Student: How does an antibody grip a surface that mixes exposed hydrocarbon with polar groups that water already satisfies?

Tutor: It must cover the greasy patches while replacing the hydrogen bonds it displaces. Our target is a DUF4019 domain-containing protein from Halomonas. Every structure and binding effect here is computed, not measured.

Student: The target sequence is: MMKQLLTLVTLCLFAFASLAQSSNVVDEANAWLTTVDAGKYEESWQQAGGYFQSAISQAEWVDALNNARSPLGELLSRVVTESTEHDSLPGVPDSHYTIMIFESQFEHLEAAKETVTLVNEASNWHVVGYFIAPGH

The starting antibody Fv, numbered sequentially along each chain, is: VH: QVQLQQPGAELVKPGASVKLSCKASGYIFTYNYINWVKQRPGQGLEWIGNVFPRDGNTNYNEKFKNKATLTVDTSSSTAYMQLSSLTSDDSAFYYCVRQTILQIFYWGQGTLVTVSA VL: EIVMTQAAPSVPVTPGESVSISCRSSKSVDLTTGYGIPNWFLQRPGQSPQLLIYRTSIRASGVPDRFSGSGSETAFTLRTSRVEAEDVGVYYCMQIEGKPLTFGSGTKLELK

Modelled complex:
């Protein structure tokens, strides 16, 4: 009884540690996407990391999302399908990146692929990229 | 508003070196790669290498690693490419190219280097 | 290194035509991350190259909506509908998947 309970608790602690590690980056990506889904495009730029903010002005970002997201209508579903870690990505400095890929559906687009890139800086995750395309 | 200012031309002698400048404005210089690209008149485009201004890290095309040296001066927001041991094969346009993390590329106007005795 | 092939060195066009320009990579580009996906540039006579399309299909700021891009893995296409005189120039694809960065040899769009 005691050994089985301790083994179960140990297994749960490992599972919680694994889930907590994943959910920190997942939570940041989902929070940022929620801002975008709500049409708060200026806020999505303000919440992004420095590399993103240096890549595109707030005004250009708002215009880009007005073109790319507003015509899609409301989000109907979103499921993460891949989450990969990278120490190197093309055209960016070496760091600790996570790329998350979502399959999503919108009112006016039956299948979409969303890609969110996050960088870890000082143990915090920041969004540094977002792309959306029709699903394949 | 984003500008990469390059001198229009440089006339240099064979065997000499030249240091080409690229002055950036309108963005945070330390957060984007500066790439350098060669184009002989009427020819295609060749990537020489890049530099990340925040830390000075460089990547070179193997073809150019003994020809070009890439540096930055963050206090003046200026990238430099030194070309050494110049020959007529080095006569070309040389572009500096800003690359953002979103893979948006902004080109300077280019410097025409002419190597002539 | 990754070779980018533009099989057509030139494409003659009449104003108002729709035209497509093809580019093929020697290695499959990782579409999962989207960071290595080729860009498209236009170099008009006497000018430096200008970004038209990045990440396969996204128009750069200020690029007319008659330009569009598509592609997957190794095959990429730039299309422009209702060609105008200002569209004359050389079109280059460029890959950023691997180092060195490499360009296609270019496709010249010329008026008939």
């Amino acid at each position: 009884m005691m050994k089985q309970l301790l083994t179960l608790v140990t297994l749960c602690l490992f599972a919680f540690a694994s889930l907590a590690q994943s959910s920190n980056v997942v939570d940041e990506a989902n929070a940022w996407l929620t801002t975008v889904d709500a049409g708060k495009y200026e806020e999505s730029w303000q919440q992004a990391g420095g590399y993103f903010q240096s890549a595109i002005s707030q005004a250009e970002w708002v215009d880009a999302l007005n073109n790319a997201r507003s015509p899609l209508g409301e989000l109907l579903s979103r499921v993460v399908t891949e989450s990969t870690e990278h120490d190197s990505l093309p055209g960016v400095p070496d760091s600790h990146y996570t790329i998350m890929i979502f399959e999503s559906q919108f009112e006016h687009l039956e299948a979409a692929k969303e890609t969110v890139t996050l960088v870890n800086e000082a143990s915090n995750w920041h969004v540094v990229g977002y792309f959306i395309a029709p699903g394949h | 508003q984003v500008q990469l200012q390059q001198p229009g031309a440089e006339l240099v002698k064979p065997g000499a070196s030249v240091k080409l400048s690229c002055k950036a404005s309108g963005y945070i210089f330390t957060y984007n790669y500066i790439n350098w690209v060669k184009q002989r008149p009427g020819q295609g485009l060749e990537w020489i290498g890049n530099v990340f201004p925040r830390d000075g890290n460089t990547n070179y095309n193997e073809k150019f690693k003994n020809k070009a040296t890439l540096t930055v001066d963050t206090s003046s927001s200026t990238a430099y490419m030194q070309l050494s041991s110049l020959t007529s094969d080095d006569s070309a346009f040389y572009y500096c190219v800003r690359q953002t993390i979103l893979q948006i590329f902004y080109w300077g106007q280019g410097t025409l280097v002419t190597v002539s005795a | 290194e990754i070779v980018m092939t533009q099989a057509a060195p030139s494409v003659p066009v009449t104003p108002g035509e729709s035209v497509s320009i093809s580019c093929r990579s020697s290695k499959s580009v990782d579409l999962t991350t989207g960071y290595g996906i080729p860009n498209w540039f236009l170099q008009r006579p006497g000018q430096s190259p200008q970004l038209l399309i990045y990440r396969t299909s996204i128009r750069a700021s200020g690029v007319p909506d008659r330009f569009s891009g598509s592609g997957s893995e190794t095959a990429f296409t730039l299309r422009t509908s209702r060609v105008e005189a200002e569209d004359v120039g050389v079109y280059y694809c460029m890959q950023i998947e691997g180092k060195p960065l490499t360009f296609g040899s270019g496709t010249k769009l010329e008026l008939k």

The best design so far is our template. How do glycine in place of heavy Gln103 and serine in place of light Leu31 change affinity? Gln103 hydrogen-bonds to the backbone of target Pro90; Leu31 has no steady contact.

Tutor: They probably leave it unchanged, so the template stays. Neither new residue engages the target, suggesting that bond is dispensable.

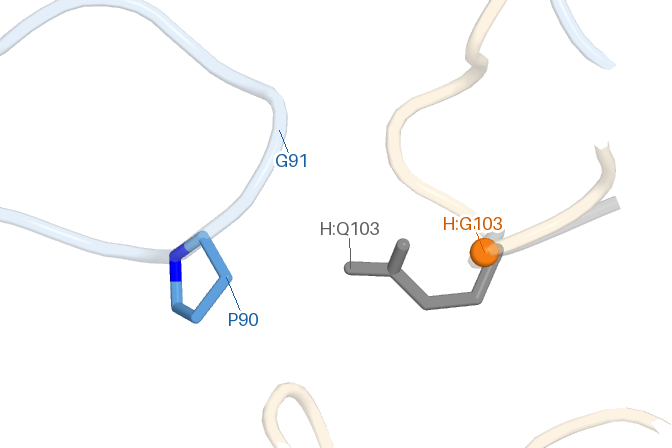
Glycine in place of heavy Gln103 near target Pro90 and Gly91, with old side chains gray, new ones orange and target residues blue. Throughout, dashed lines are the polar contacts of just the one model drawn; the discussion ignores those that don't recur across predictions.

Student: What is expected from leucine in place of light Thr33 and arginine in place of light Tyr35? Both touch target Ile99; Tyr35 also covers Leu89, Pro90 and Val92 and hydrogen-bonds to Thr117.

Tutor: Likely comparable binding. Both replacements only graze the target, but a new hydrogen bond from light Ser61 to target Glu60 may help compensate.

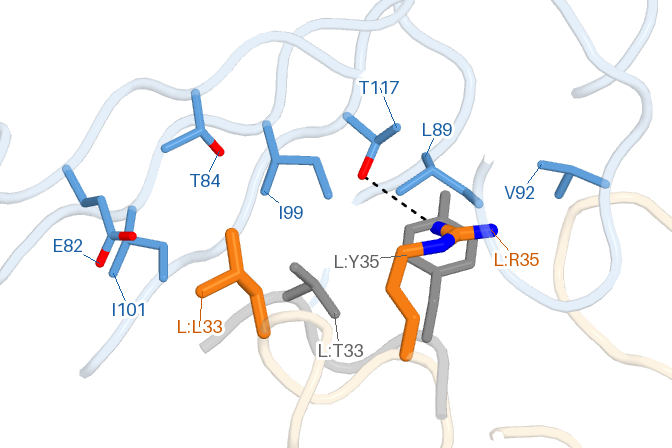
Leucine in place of light Thr33 and arginine in place of light Tyr35, near target Leu89, Ile99 and Thr117.

Student: Good or bad: threonine in place of heavy Tyr27 and methionine in place of heavy Leu102? Tyr27 lacks steady contact; Leu102 lies against target Phe52, Ala55, Ile56 and Phe131.

Tutor: Predicted to be good, and both carry forward. Thr27 brushes target Ser54, and flexible Met102 keeps those hydrophobic partners except Phe131. New hydrogen bonds, heavy Tyr106 to target Ala55's backbone and light Ser61 to target Glu60, may explain the gain.

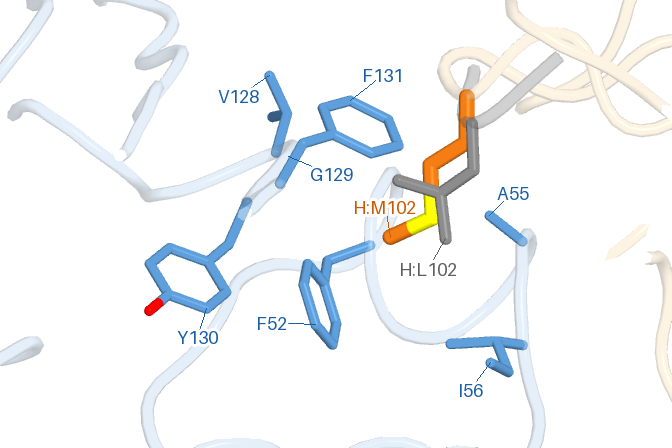
Methionine in place of heavy Leu102, near target Phe52, Ala55 and Ile56.

Student: How does binding shift with aspartate in place of heavy Tyr31 and asparagine in place of light Thr33? Tyr31 covers target Gly50, Tyr51 and Ser54; Thr33 meets Leu89 and Ile99.

Tutor: Downward, in the prediction. Asp31 keeps only Tyr51, Asn33 only Ile99, and heavy Arg54 loses its bonds to target Tyr51 and Glu121. A small charged group probably covers this helix poorly, though either change could contribute.

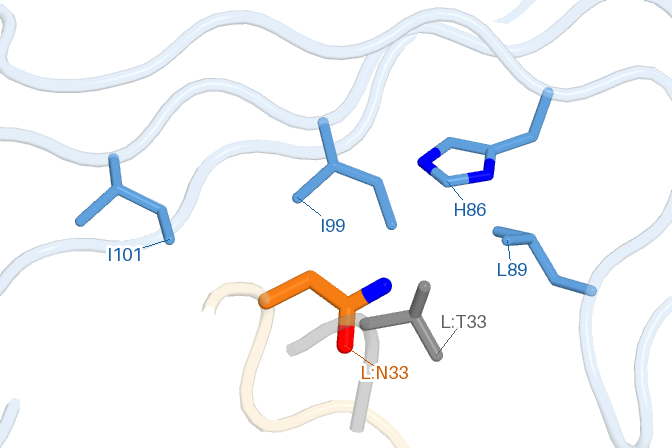
Asparagine in place of light Thr33, near target Leu89 and Ile99.

Student: Is tyrosine in place of heavy Phe52, with asparagine in place of light Thr33, enhancing or reducing? Phe52 touches target Tyr51 and Pro93; Thr33 touches Leu89 and Ile99.

Tutor: Expected to be strongly reducing. Tyr52 retains only Pro93, Asn33 only Leu89, and light Ser61 loses its hydrogen bond. The added polar groups may fit poorly in this template.

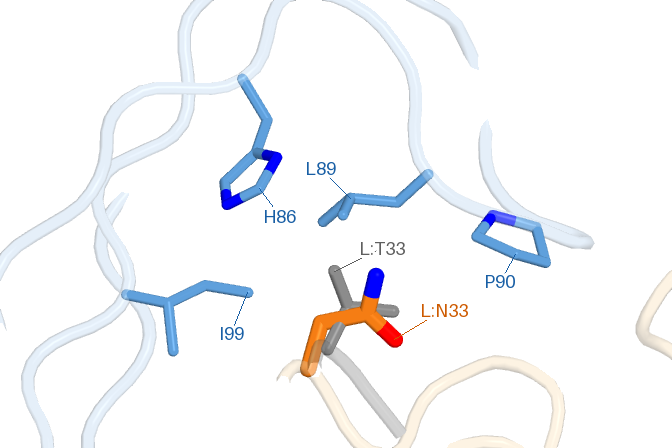
Asparagine in place of light Thr33, near target Leu89, Pro90 and Ile99.

Student: Does affinity improve with proline in place of heavy Tyr33 and leucine in place of heavy Met102? Tyr33 rests on target Val92 and Pro93, Met102 on Phe52, Ala55 and Ile56.

Tutor: Yes, predicted affinity improves, giving a new template. Leu102 keeps the same partners. Pro33 meets target Gly91, whose backbone now hydrogen-bonds to heavy Asn32, while heavy Phe52 shifts from target Tyr51 to Val92. Compact proline may let that loop settle closer.

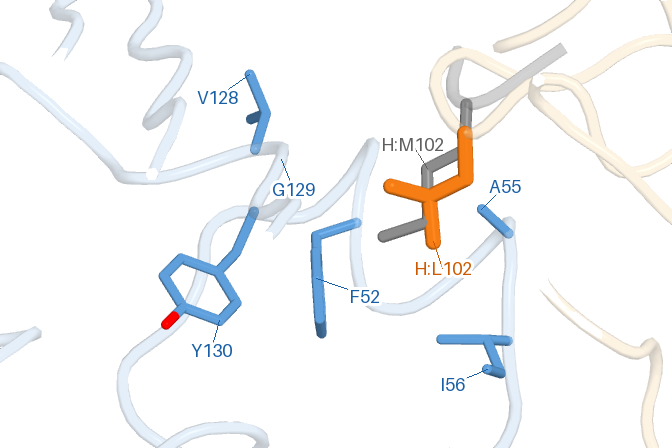
Leucine in place of heavy Met102, near target Phe52, Ala55 and Ile56.

Student: How do tyrosine in place of heavy Phe52 and asparagine in place of light Thr33 affect this template? The old residues now touch target Val92 and Pro93, and Ile99, respectively.

Tutor: They probably leave affinity unchanged, and neither is kept. Those contacts survive, and Asn33 hydrogen-bonds to target Thr84. The same pair evidently depends on its surroundings.

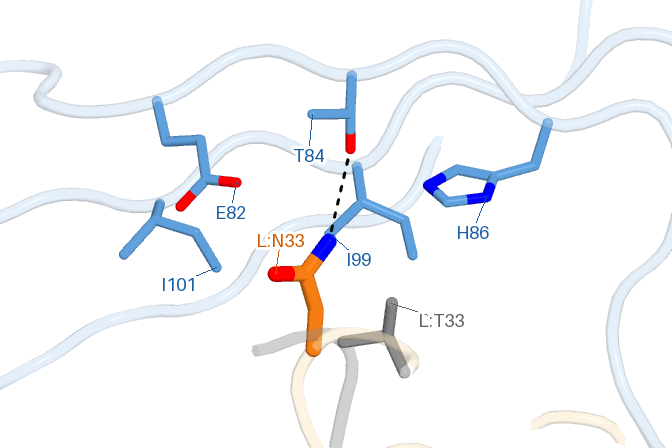
Asparagine in place of light Thr33, near target Thr84 and Ile99.

Student: What about serine in place of heavy Asn32, which bonds to target Gly91's backbone, and asparagine in place of heavy Arg98, now without steady contact?

Tutor: Likely comparable to the template. Ser32 just grazes target Ser54, and Asn98 makes no lasting contact. New hydrogen bonds from heavy Thr27 and Tyr31 to target Ser54 may offset the losses.

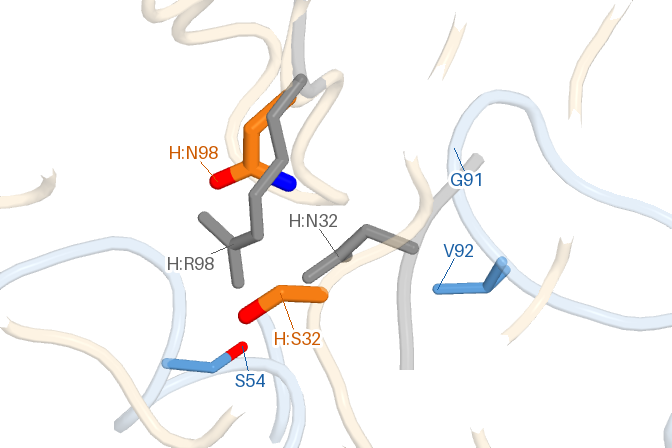
Serine in place of heavy Asn32 and asparagine in place of heavy Arg98, near target Ser54 and Gly91.

Student: Good or bad: glycine in place of that heavy Arg98, and valine in place of light Ser61, which touches target Glu60?

Tutor: Very bad, by prediction. Val61 still meets Glu60 and Gly98 stays clear, but heavy Asn32 and Tyr106 lose their bonds to the target backbone. Glycine may loosen the heavy chain's third loop, or greasy valine may suit the carboxylate poorly.

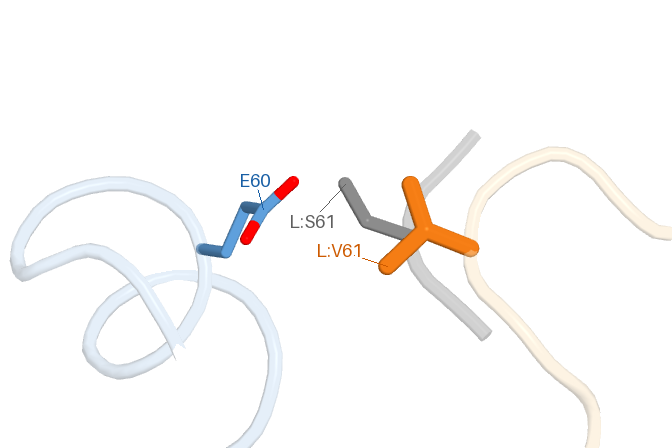
Valine in place of light Ser61, near target Glu60.

Student: How does binding shift with tyrosine in place of both heavy Phe52 and heavy Thr100? Phe52 covers target Val92 and Pro93; Thr100 touches Ala55.

Tutor: Sharply downward in the model, with no reliable bound arrangement to inspect. Since this template tolerated Tyr52 earlier, I suspect Tyr100 crowds the helix.

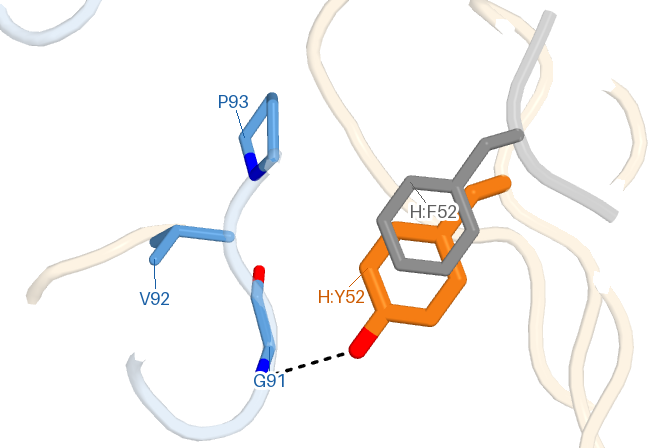
Tyrosine in place of heavy Phe52, near target Val92 and Pro93.

Student: Enhancing or reducing: tyrosine in place of that same heavy Phe52, with threonine in place of light Pro100, which has no steady contact?

Tutor: Expected to be enhancing; both join the template. Tyr52 keeps target Val92 and Pro93. Thr100 stays clear, but neighbouring light Lys99 gains a salt bridge to target Asp94, perhaps because removing proline frees the loop.

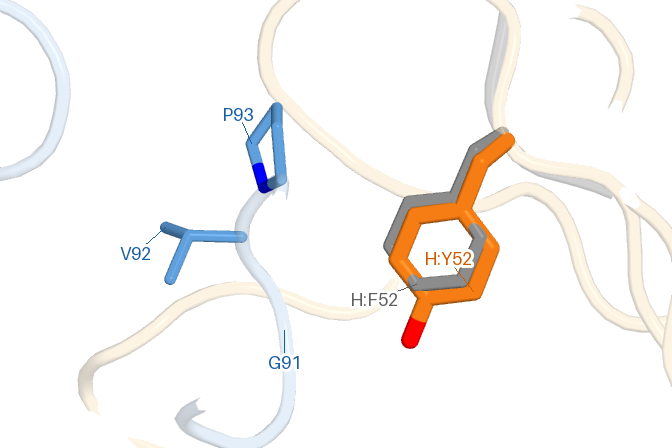
Tyrosine in place of heavy Phe52, near target Val92 and Pro93.

Student: Does affinity improve with arginine in place of heavy Tyr52 and tryptophan in place of light Ile96? Tyr52 covers target Val92 and Pro93; Ile96 touches Pro90.

Tutor: No, predicted affinity drops steeply, and the docking becomes uncertain. Charge or bulk against this nonpolar stretch could be responsible.

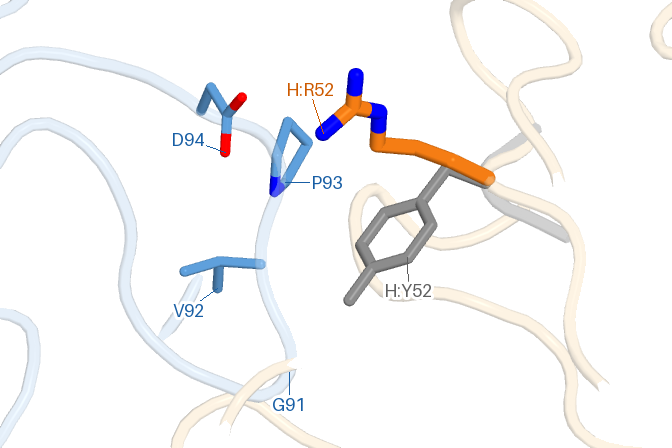
Arginine in place of heavy Tyr52, overlaid on the template's pose near target Val92, Pro93 and Asp94.

Student: How do leucine in place of heavy Pro33 and leucine in place of heavy Tyr106 change affinity? Pro33 touches target Gly91; Tyr106 hydrogen-bonds to Ala55's backbone.

Tutor: They probably lower it greatly. Leu33 moves to target Val92, Leu106 loses contact, and heavy Ile104 leaves target Ile56. Losing tyrosine's hydroxyl may weaken the hold on the helix.

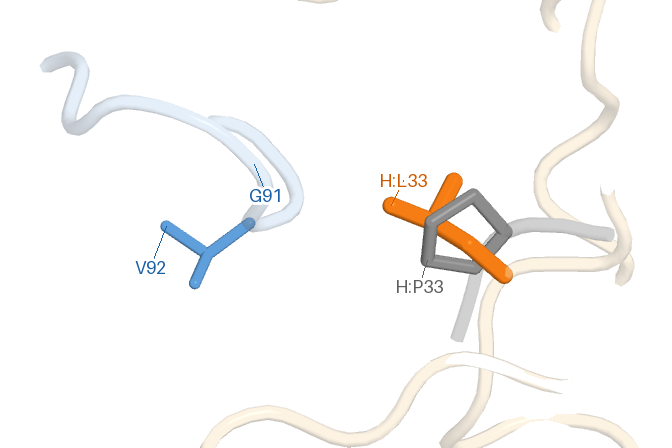
Leucine in place of heavy Pro33, near target Gly91 and Val92.

Student: What is expected from isoleucine in place of heavy Tyr52 and asparagine in place of heavy Leu102? Tyr52 covers target Val92 and Pro93; Leu102 fits against Phe52, Ala55 and Ile56.

Tutor: Binding is likely much impaired. Ile52 keeps only Pro93, and Asn102 trades its partners for target Phe131. An amide probably suits that greasy patch less than leucine or methionine does.

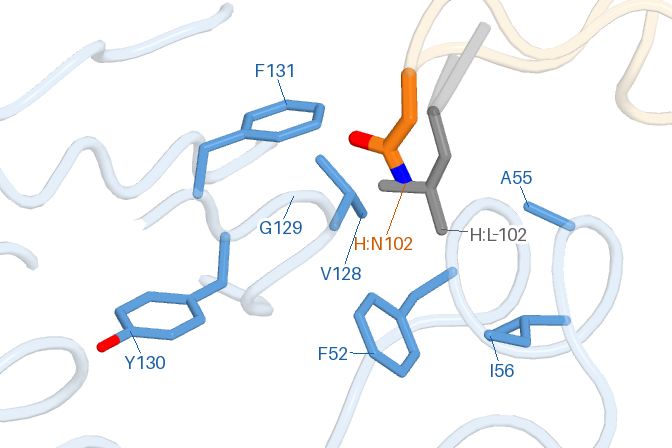
Asparagine in place of heavy Leu102, near target Phe52, Ile56 and Phe131.

Student: Good or bad: glutamine in place of that heavy Tyr52, and threonine in place of light Ile58, which touches target Phe131?

Tutor: Predicted to be neither. Gln52 holds only target Pro93 and Thr58 loses contact, so neither the ring nor that isoleucine seems essential.

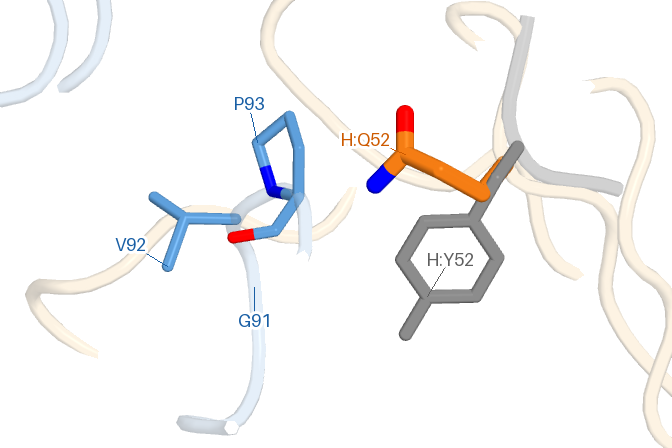
Glutamine in place of heavy Tyr52, near target Val92 and Pro93.

Student: How does binding shift with isoleucine in place of light Arg55, which lies on target Phe131, and threonine in place of light Lys99, which pairs with target Asp94?

Tutor: Downward, as modelled. Ile55 still meets Phe131, but Thr99 loses the salt bridge, a plausible cause.

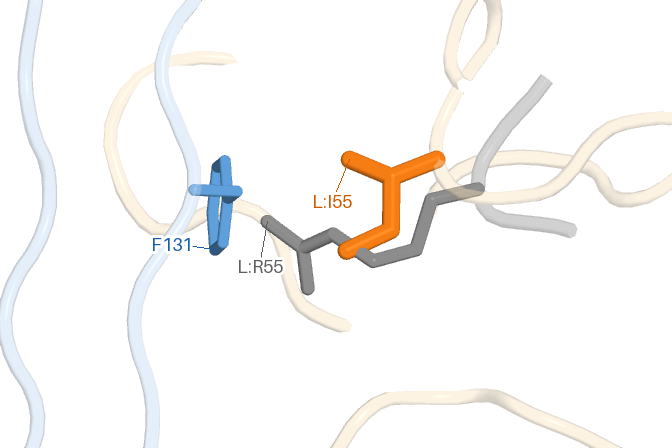
Isoleucine in place of light Arg55, near target Phe131.

Student: Which design is best overall?

Tutor: The one with heavy Thr27, Pro33 and Tyr52 and light Thr100. It is predicted to bind far better than the start, with a confidently modelled interface.

Its sequence is: VH: QVQLQQPGAELVKPGASVKLSCKASGTIFTYNPINWVKQRPGQGLEWIGNVYPRDGNTNYNEKFKNKATLTVDTSSSTAYMQLSSLTSDDSAFYYCVRQTILQIFYWGQGTLVTVSA VL: EIVMTQAAPSVPVTPGESVSISCRSSKSVDLTTGYGIPNWFLQRPGQSPQLLIYRTSIRASGVPDRFSGSGSETAFTLRTSRVEAEDVGVYYCMQIEGKTLTFGSGTKLELK

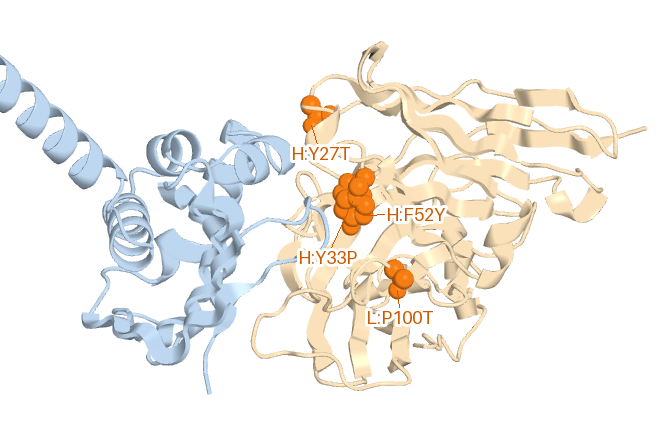
The final complex, with the target pale blue, the binder pale orange and changed side chains as orange spheres.

Student: What does this target want?

Tutor: Changes came in pairs, so individual credit is uncertain. The predictions favor leucine or methionine at heavy 102 against target Phe52, Ala55 and Ile56, with heavy Ile101 on target Tyr51, Val92 and Val128. They favor tyrosines at heavy 31 and 106 along the helix, and compact heavy Pro33 beside target Gly91. Heavy 52 can be aromatic or glutamine, depending on context, while light Lys99 supplies a positive charge for target Asp94.

They argue against a polar residue at heavy 102, bulk at heavy 100 or light 96, aspartate at heavy 31, and pairing glycine at heavy 98 with valine at light 61.